A minibinder against a CAP domain-containing protein from Acetobacteraceae

A tryptophan, set in a helix beside a strand of small residues, distinguished the site on this target, a CAP domain-containing protein from Acetobacteraceae. Every structure and outcome described here was a computed view of the interface, and none was measured in a laboratory.

Target sequence: MKKRALLLGLISSAVTMPARAWQGGIDEAVLQEVNAFRRSQGRPPLRLEGRLSRAAQLHSRDMLNHNRMSHSGSDGSDAGLRITRAGYRWRSYRENVGAGYMGVQDAVMGWVYSPGHRENLLADDVTQVGVGYADGPGMMAGNIPRRFWTLVLAAPR

Starting binder, 91 residues: MMTPEEVRAKVREKQREAFAQLGSKSREERERLIDELINEIFEIALDNGLPIFLALEDEDSAYAVIRFPDGSLKPIPISLDPEEAMAALEQ

In silico complex, binder last:
Amino acid sequence: MKKRALLLGLISSAVTMPARAWQGGIDEAVLQEVNAFRRSQGRPPLRLEGRLSRAAQLHSRDMLNHNRMSHSGSDGSDAGLRITRAGYRWRSYRENVGAGYMGVQDAVMGWVYSPGHRENLLADDVTQVGVGYADGPGMMAGNIPRRFWTLVLAAPR
Amino acid sequence: MMTPEEVRAKVREKQREAFAQLGSKSREERERLIDELINEIFEIALDNGLPIFLALEDEDSAYAVIRFPDGSLKPIPISLDPEEAMAALEQ
């Protein structure tokens, strides 16, 4: 059975544009917001992990380049396969994705307000997190700004 | 420029219009209707200067989250599943 993202099918005739990947301060800001939420709920903090961030960043760029928000990569990969390809041997993983023009605090709170995304943020079976963020000009699906976020949470084997 | 209350009411109106049609549509038609709804919600928010974020739950559901001037985030449930959509309207 083929799975589809809610935003499939609104891809305009697109010039493929170079993705602008930015990882430095955004990764730490997202970590701080996620850990603030986890602390407020009595959960241990997560740590950034570079292989998870590389996978998340590639996925955000993939979504930007294909103008499509999905948990599935354009090659059919899921998050587990993507972090495996990045060299991360996972025992467990979870993924949140989002799109739109919001700062880091608003993006994390947007996931907090979504029950399934909230459960991922509070998961007991993860210890590390990776962050992806890709921003491009123009709009996806009409009025949605082309700004794609990926958060991967995982625990190593 | 609408007030936050008028934005909420307009968005709710668009939700009701789209969700009421889902039960009579194929999967592909429901996807098109929901994509149109998402575009309308984004247009309403952005035309009124309100930041908006789309959080993908799974292949069938998402939330559109609007930040209002008081700093609050307002989640708007979006679902391709007719029962979930109608239940969301009863909230």

In the starting model, the binder's first strand paired with the target's backbone at Val97 and Ala99, and binder Phe53 met that tryptophan, Trp111. The second and third strands covered the target from Asp106 to Pro115. Each mutant was made from the running best, initially this design, and compared with it.

Mutant 1. E31I/L56I/E57F/A62D changed the binder's second helix and first two strands. Glu31 had touched target Arg4, Leu56 had paired with target Val97, and Glu57 had hydrogen-bonded to target Ser114 and Gly116; Ala62 had no regular partner. The set was predicted to weaken binding greatly. No reliable complex emerged, and no single edit could be blamed.

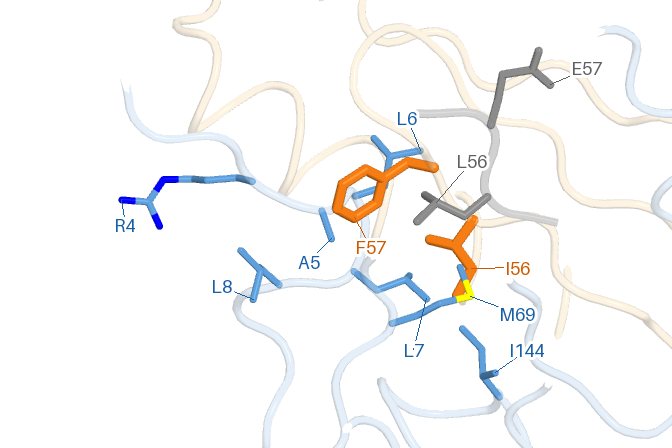
L56I and E57F are laid onto the earlier pose near target Leu6 and Met69, with old side chains gray, new ones orange and target residues blue. These views use one predicted model apiece and draw its polar contacts as dashes; a bond that most other predictions lack is treated as absent in the text.

Mutant 2. In A55E/E57V/E59D/Y63R, binder Glu57 changed along with Ala55, which had grazed target Trp111 and His117, the loop residue Glu59, near target Arg4, and Tyr63, which had rested on target Ser114 and Pro115. These edits were expected to hurt badly, and the binder could not be placed with confidence. A charge beside the tryptophan may have contributed.

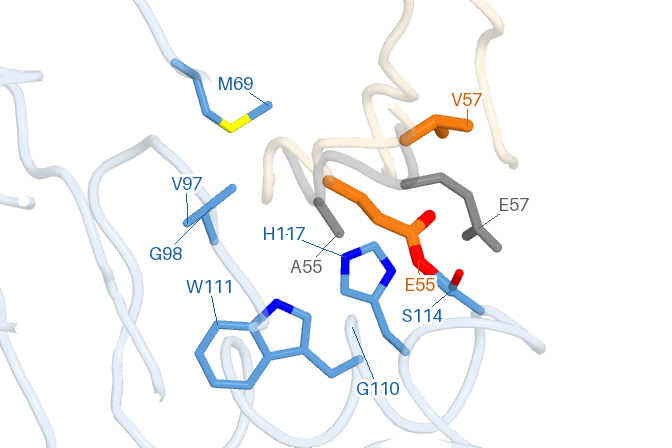
A55E and E57V are shown with target Trp111, Ser114 and His117.

Mutant 3. E43V/F53L/L54H/L73I replaced binder Phe53, which had sat among target Gly98, Met102, Ala107, Trp111 and Trp149. Leu54 had touched target Met69, and Leu73 target Met109 and Tyr113, while Glu43 in the second helix had no lasting contact. The combination was predicted to destabilize the complex severely, leaving its geometry uncertain. Leucine may have been too small for the phenylalanine's pocket.

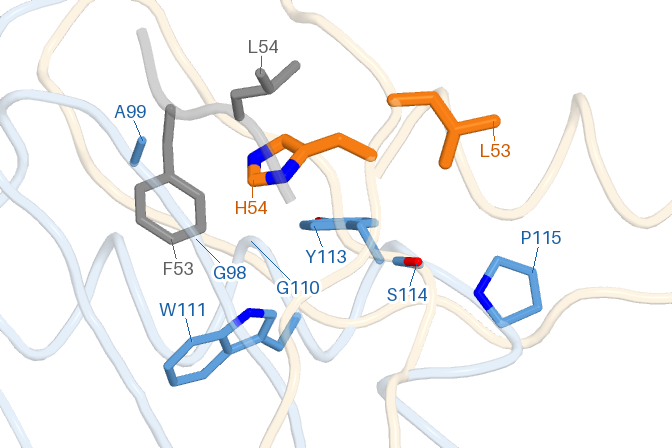
F53L and L54H are overlaid on the earlier pose beside target Gly98, Ala99 and Trp111.

Mutant 4. L73P altered only the binder's third-strand leucine that had lain against target Met109 and Tyr113. It was predicted to strengthen binding greatly and became the running best. Proline kept both partners, while binder Asn39 gained hydrogen bonds to target Asn143 and binder Ala55 settled against target His117. Proline restricts the backbone, which may have seated the sheet more favorably.

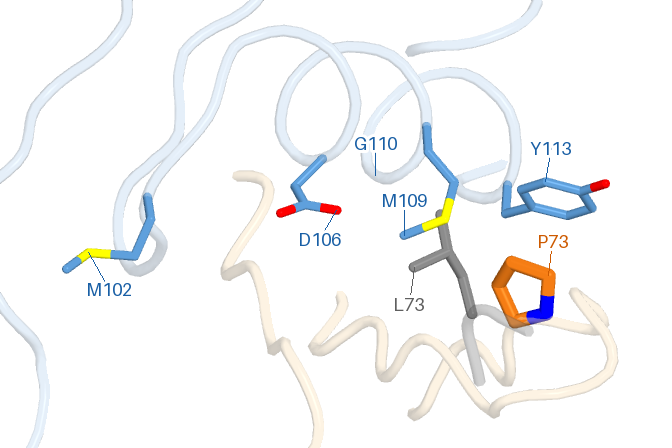
L73P is shown with target Met109 and Tyr113.

Mutant 5. R12K/E59D/P73L/P75V replaced both binder prolines that had touched target Tyr113, along with Glu59, near target Ser72, and Arg12, uninvolved in the first helix. The mutant was expected to hurt. Asp59 gained a hydrogen bond to target Ser70, but Leu73 missed target Met109, Val75 only brushed Tyr113, and contacts with target Asn143 vanished. Reversing L73P was the likeliest cause.

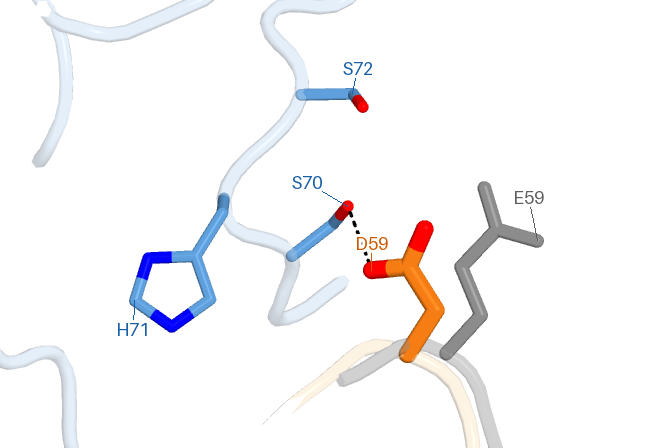
E59D appears beside target Ser70, His71 and Ser72.

Mutant 6. F42M/I52K/L56Y/R67W spanned the binder's second helix and sheet. Phe42 had touched target Gly100 and Asn143 to Pro145, Ile52 had skimmed target Tyr101, Leu56 had lain against target Met69 to His71, and Arg67 had formed a salt bridge with target Asp106. Binding was predicted to weaken sharply. Without a trustworthy pose, crowding by tyrosine and loss of the charge pair remained only possibilities.

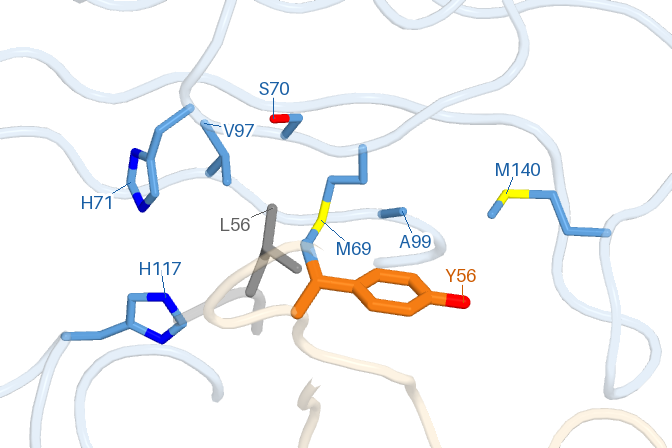
L56Y is drawn among target Met69, His71, Val97 and His117.

Mutant 7. N39E/L56P/F68L/K74F changed binder Asn39, bonded from the second helix to target Asn143, and Leu56, whose backbone had bonded to target His71, Val97 and His117. The strand residues Phe68 and Lys74 had no steady partners. The set was predicted to stabilize the complex, and all four edits were carried forward. Pro56 still touched target Met69 and Val97 and kept the bond to His117, while binder Glu57 regained its bonds to target Ser114 and Gly116. Backbone rigidity may have outweighed the lost bonds to His71, Val97 and Asn143, though L56P was not tested alone.

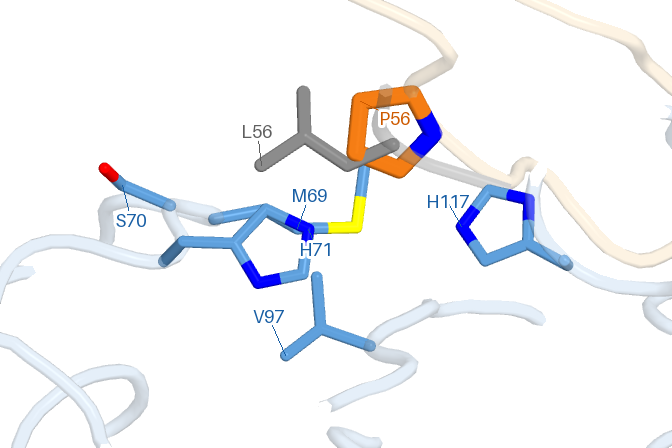
L56P is shown with target Met69, Val97 and His117.

Mutant 8. P75V exchanged a third-strand binder proline that had rested on target Tyr113. Predicted binding was essentially unchanged, and the edit was not kept. Valine met the same ring, suggesting that another compact nonpolar side chain could serve here.

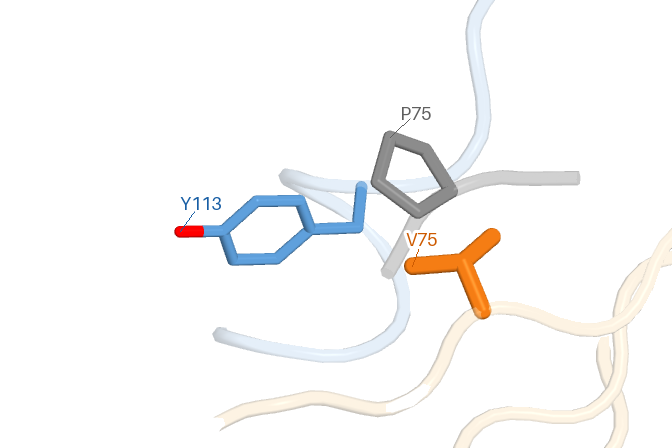
P75V appears next to target Tyr113.

Mutant 9. A55N replaced the binder's first-strand alanine, which had pressed against target His117. This edit alone was predicted to destabilize the complex greatly, and no dependable pose remained. An amide in this enclosed spot would probably have shed water without finding hydrogen bonds in return.

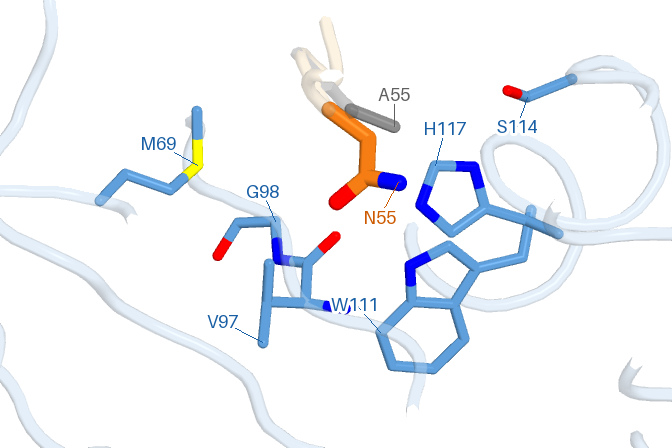
A55N is laid onto the earlier pose near target Val97, Trp111 and His117.

Mutant 10. E43D/F53Y/I66W/P75V added a hydroxyl to binder Phe53 in the target's Trp111 pocket, enlarged second-strand Ile66, which had grazed target Met109, shortened the free Glu43 and repeated P75V. Together they were expected to hurt severely, and the binder's placement became uncertain. Since P75V alone had been neutral, a buried hydroxyl or the bulky tryptophan seemed the likelier cause.

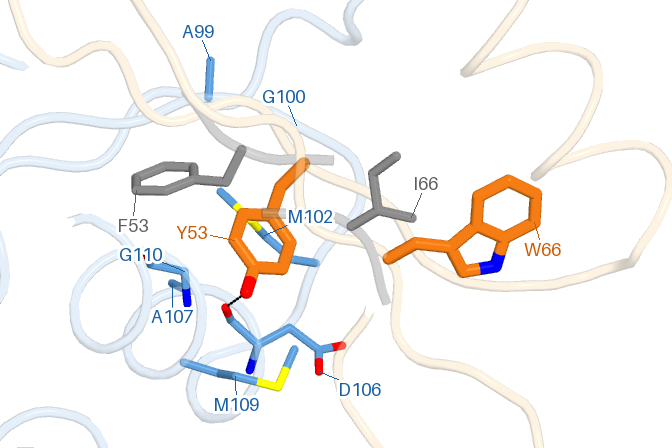
F53Y and I66W are shown with target Met102, Ala107 and Met109.

Mutant 11. L46F/P51M/F53M/V65M changed binder Phe53 and three nonpolar residues around it: helical Leu46 on target Tyr101, loop Pro51 on target Met102 and Asp106, and second-strand Val65 on target Gly110 and Tyr113. The edits were predicted to weaken binding. Met53 still reached target Trp111 but lost Ala99, Gly110 and Trp149, and Phe46 moved to target Ile144 and Pro145. A flexible chain perhaps filled the pocket less fully than a flat ring, although the other edits could have shared the cost.

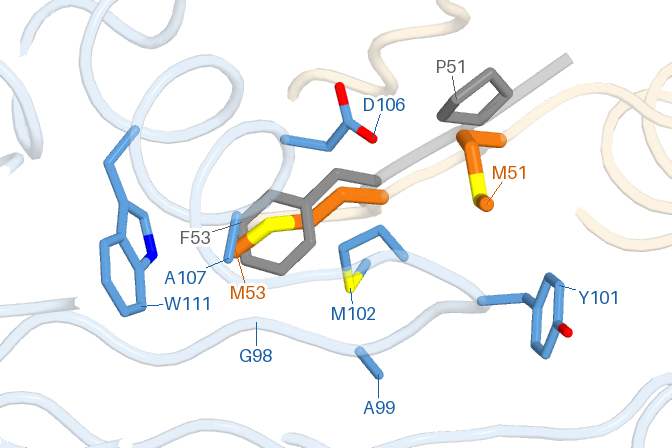
F53M and P51M are drawn with target Tyr101, Met102, Asp106 and Trp111.

Mutant 12. E57N shortened and neutralized the binder's first-strand glutamate, which had bonded to target Ser114 and the backbone of Gly116. It was expected neither to help nor to hurt, so Glu57 stayed. The pose shifted and Asn57 only skimmed target His71, Ser114 and His117, implying that those hydrogen bonds added little net stability.

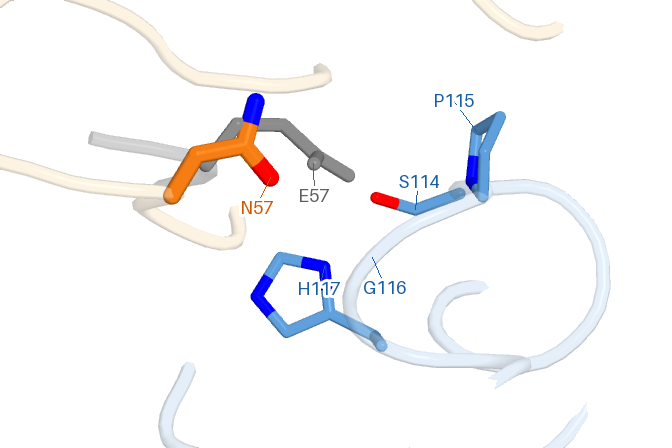
E57N is shown beside target Ser114, Gly116 and His117.

Mutant 13. I38L/E57L/Y63I/R67I put aliphatic side chains at binder Glu57 and Tyr63, both on target Ser114, and at Arg67, paired with target Asp106; helical Ile38 had no regular contact. The complex was predicted to be strongly destabilized. Leu57 made no hydrogen bonds, Ile63 lost target Pro115, and Ile67 kept only target Met109. Binder Pro73 and Pro75 also lost contacts, so the disturbance probably spread across the sheet.

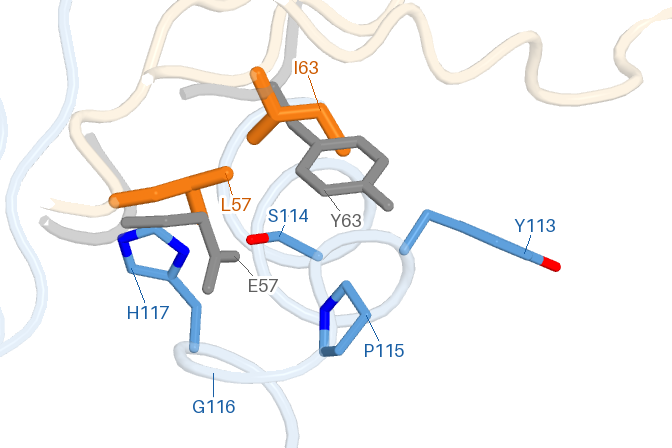
E57L and Y63I appear with target Ser114, Pro115 and His117.

Mutant 14. E43L/Y63I/I66Q/R67Y altered the binder's free Glu43 and three second-strand residues, which had lain at target Pro115, Met109 and Asp106 respectively. A large weakening of binding was predicted. Tyr67 bonded to the target backbone at Asp106 and Gly110, but the salt bridge, the Pro115 contact and the same third-strand contacts disappeared. The resemblance to mutant 13 pointed to Tyr63, Arg67 or both.

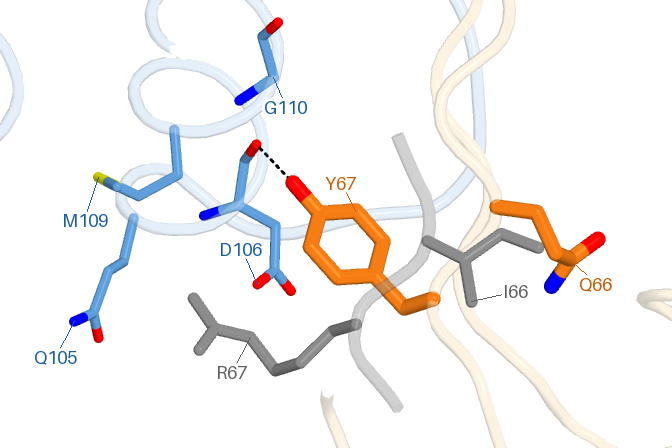
R67Y and I66Q are shown with target Asp106, Met109 and Gly110.

Mutant 15. E43N/I52W/L54S/P73L changed binder Ile52 and Leu54, whose backbones had paired with target Tyr101 and Ala99, along with the free Glu43 and Pro73 on target Met109 and Tyr113. This was expected to hurt greatly, and no credible arrangement was found. Losing the proline, or Leu54's cover of target Met69, could have contributed.

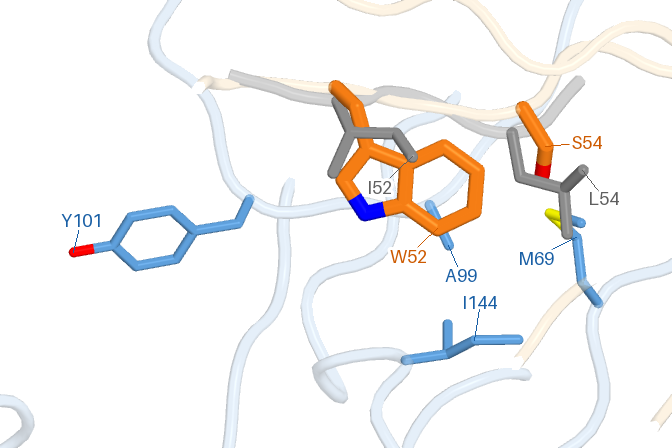
I52W and L54S are overlaid on the earlier pose near target Met69, Ala99 and Tyr101.

Mutant 16. E39Q/A55M/P56L/I78L enlarged binder Ala55, on target His117, and Pro56, on target Met69 and Val97; Glu39 and third-strand Ile78 had no steady partners. The mutant was predicted to destabilize the complex. Met55 reached target Gly110, Trp111 and Ser114 as well, but Leu56 lost Val97 and binder Pro75 left target Tyr113. The longer side chain may have propped the sheet away, though its effect could not be separated from the loss of Pro56.

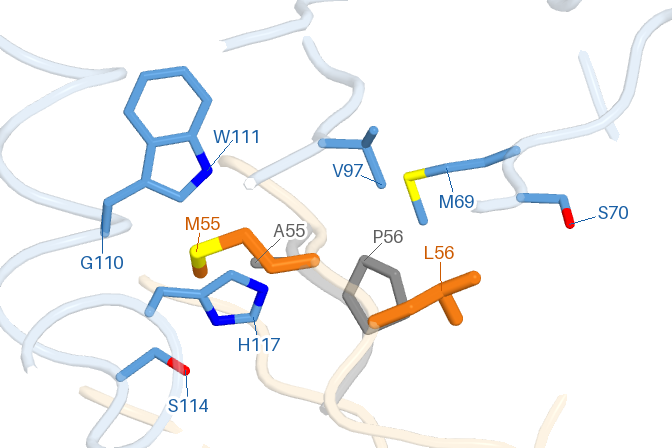
A55M and P56L are drawn with target Met69, Val97, Trp111 and His117.

The best design overall was mutant 7, which carried N39E/L56P/F68L/L73P/K74F relative to the start. It was predicted to bind far more strongly, with a confidently modelled interface.

Final binder: MMTPEEVRAKVREKQREAFAQLGSKSREERERLIDELIEEIFEIALDNGLPIFLAPEDEDSAYAVIRLPDGSPFPIPISLDPEEAMAALEQ

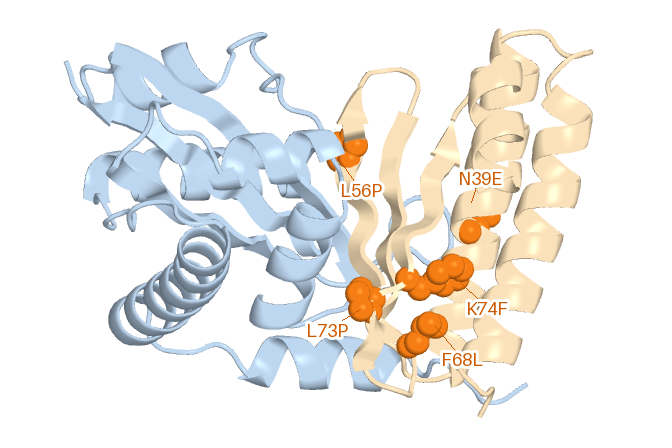
The whole final complex is shown with the target pale blue, the binder pale orange and side chains that differ from the start as orange spheres.

The predictions favored a binder strand paired through Ile52 and Leu54 with the backbone of target Tyr101 and Ala99, presenting Phe53 to the Trp111 pocket and a small nonpolar Ala55 to target His117. On the second strand they favored aromatic Tyr63 over target Pro115 together with cationic Arg67 at target Asp106. Proline at binder position 73, against target Met109 and Tyr113, gave the clearest modelled gain, and proline at 56 belonged to a favorable set. Binder position 57 tolerated asparagine and 75 tolerated valine. The predictions disfavored asparagine at 55, and also combinations that enlarged that residue, replaced Phe53, removed Pro73, or gave up Tyr63 and Arg67 together.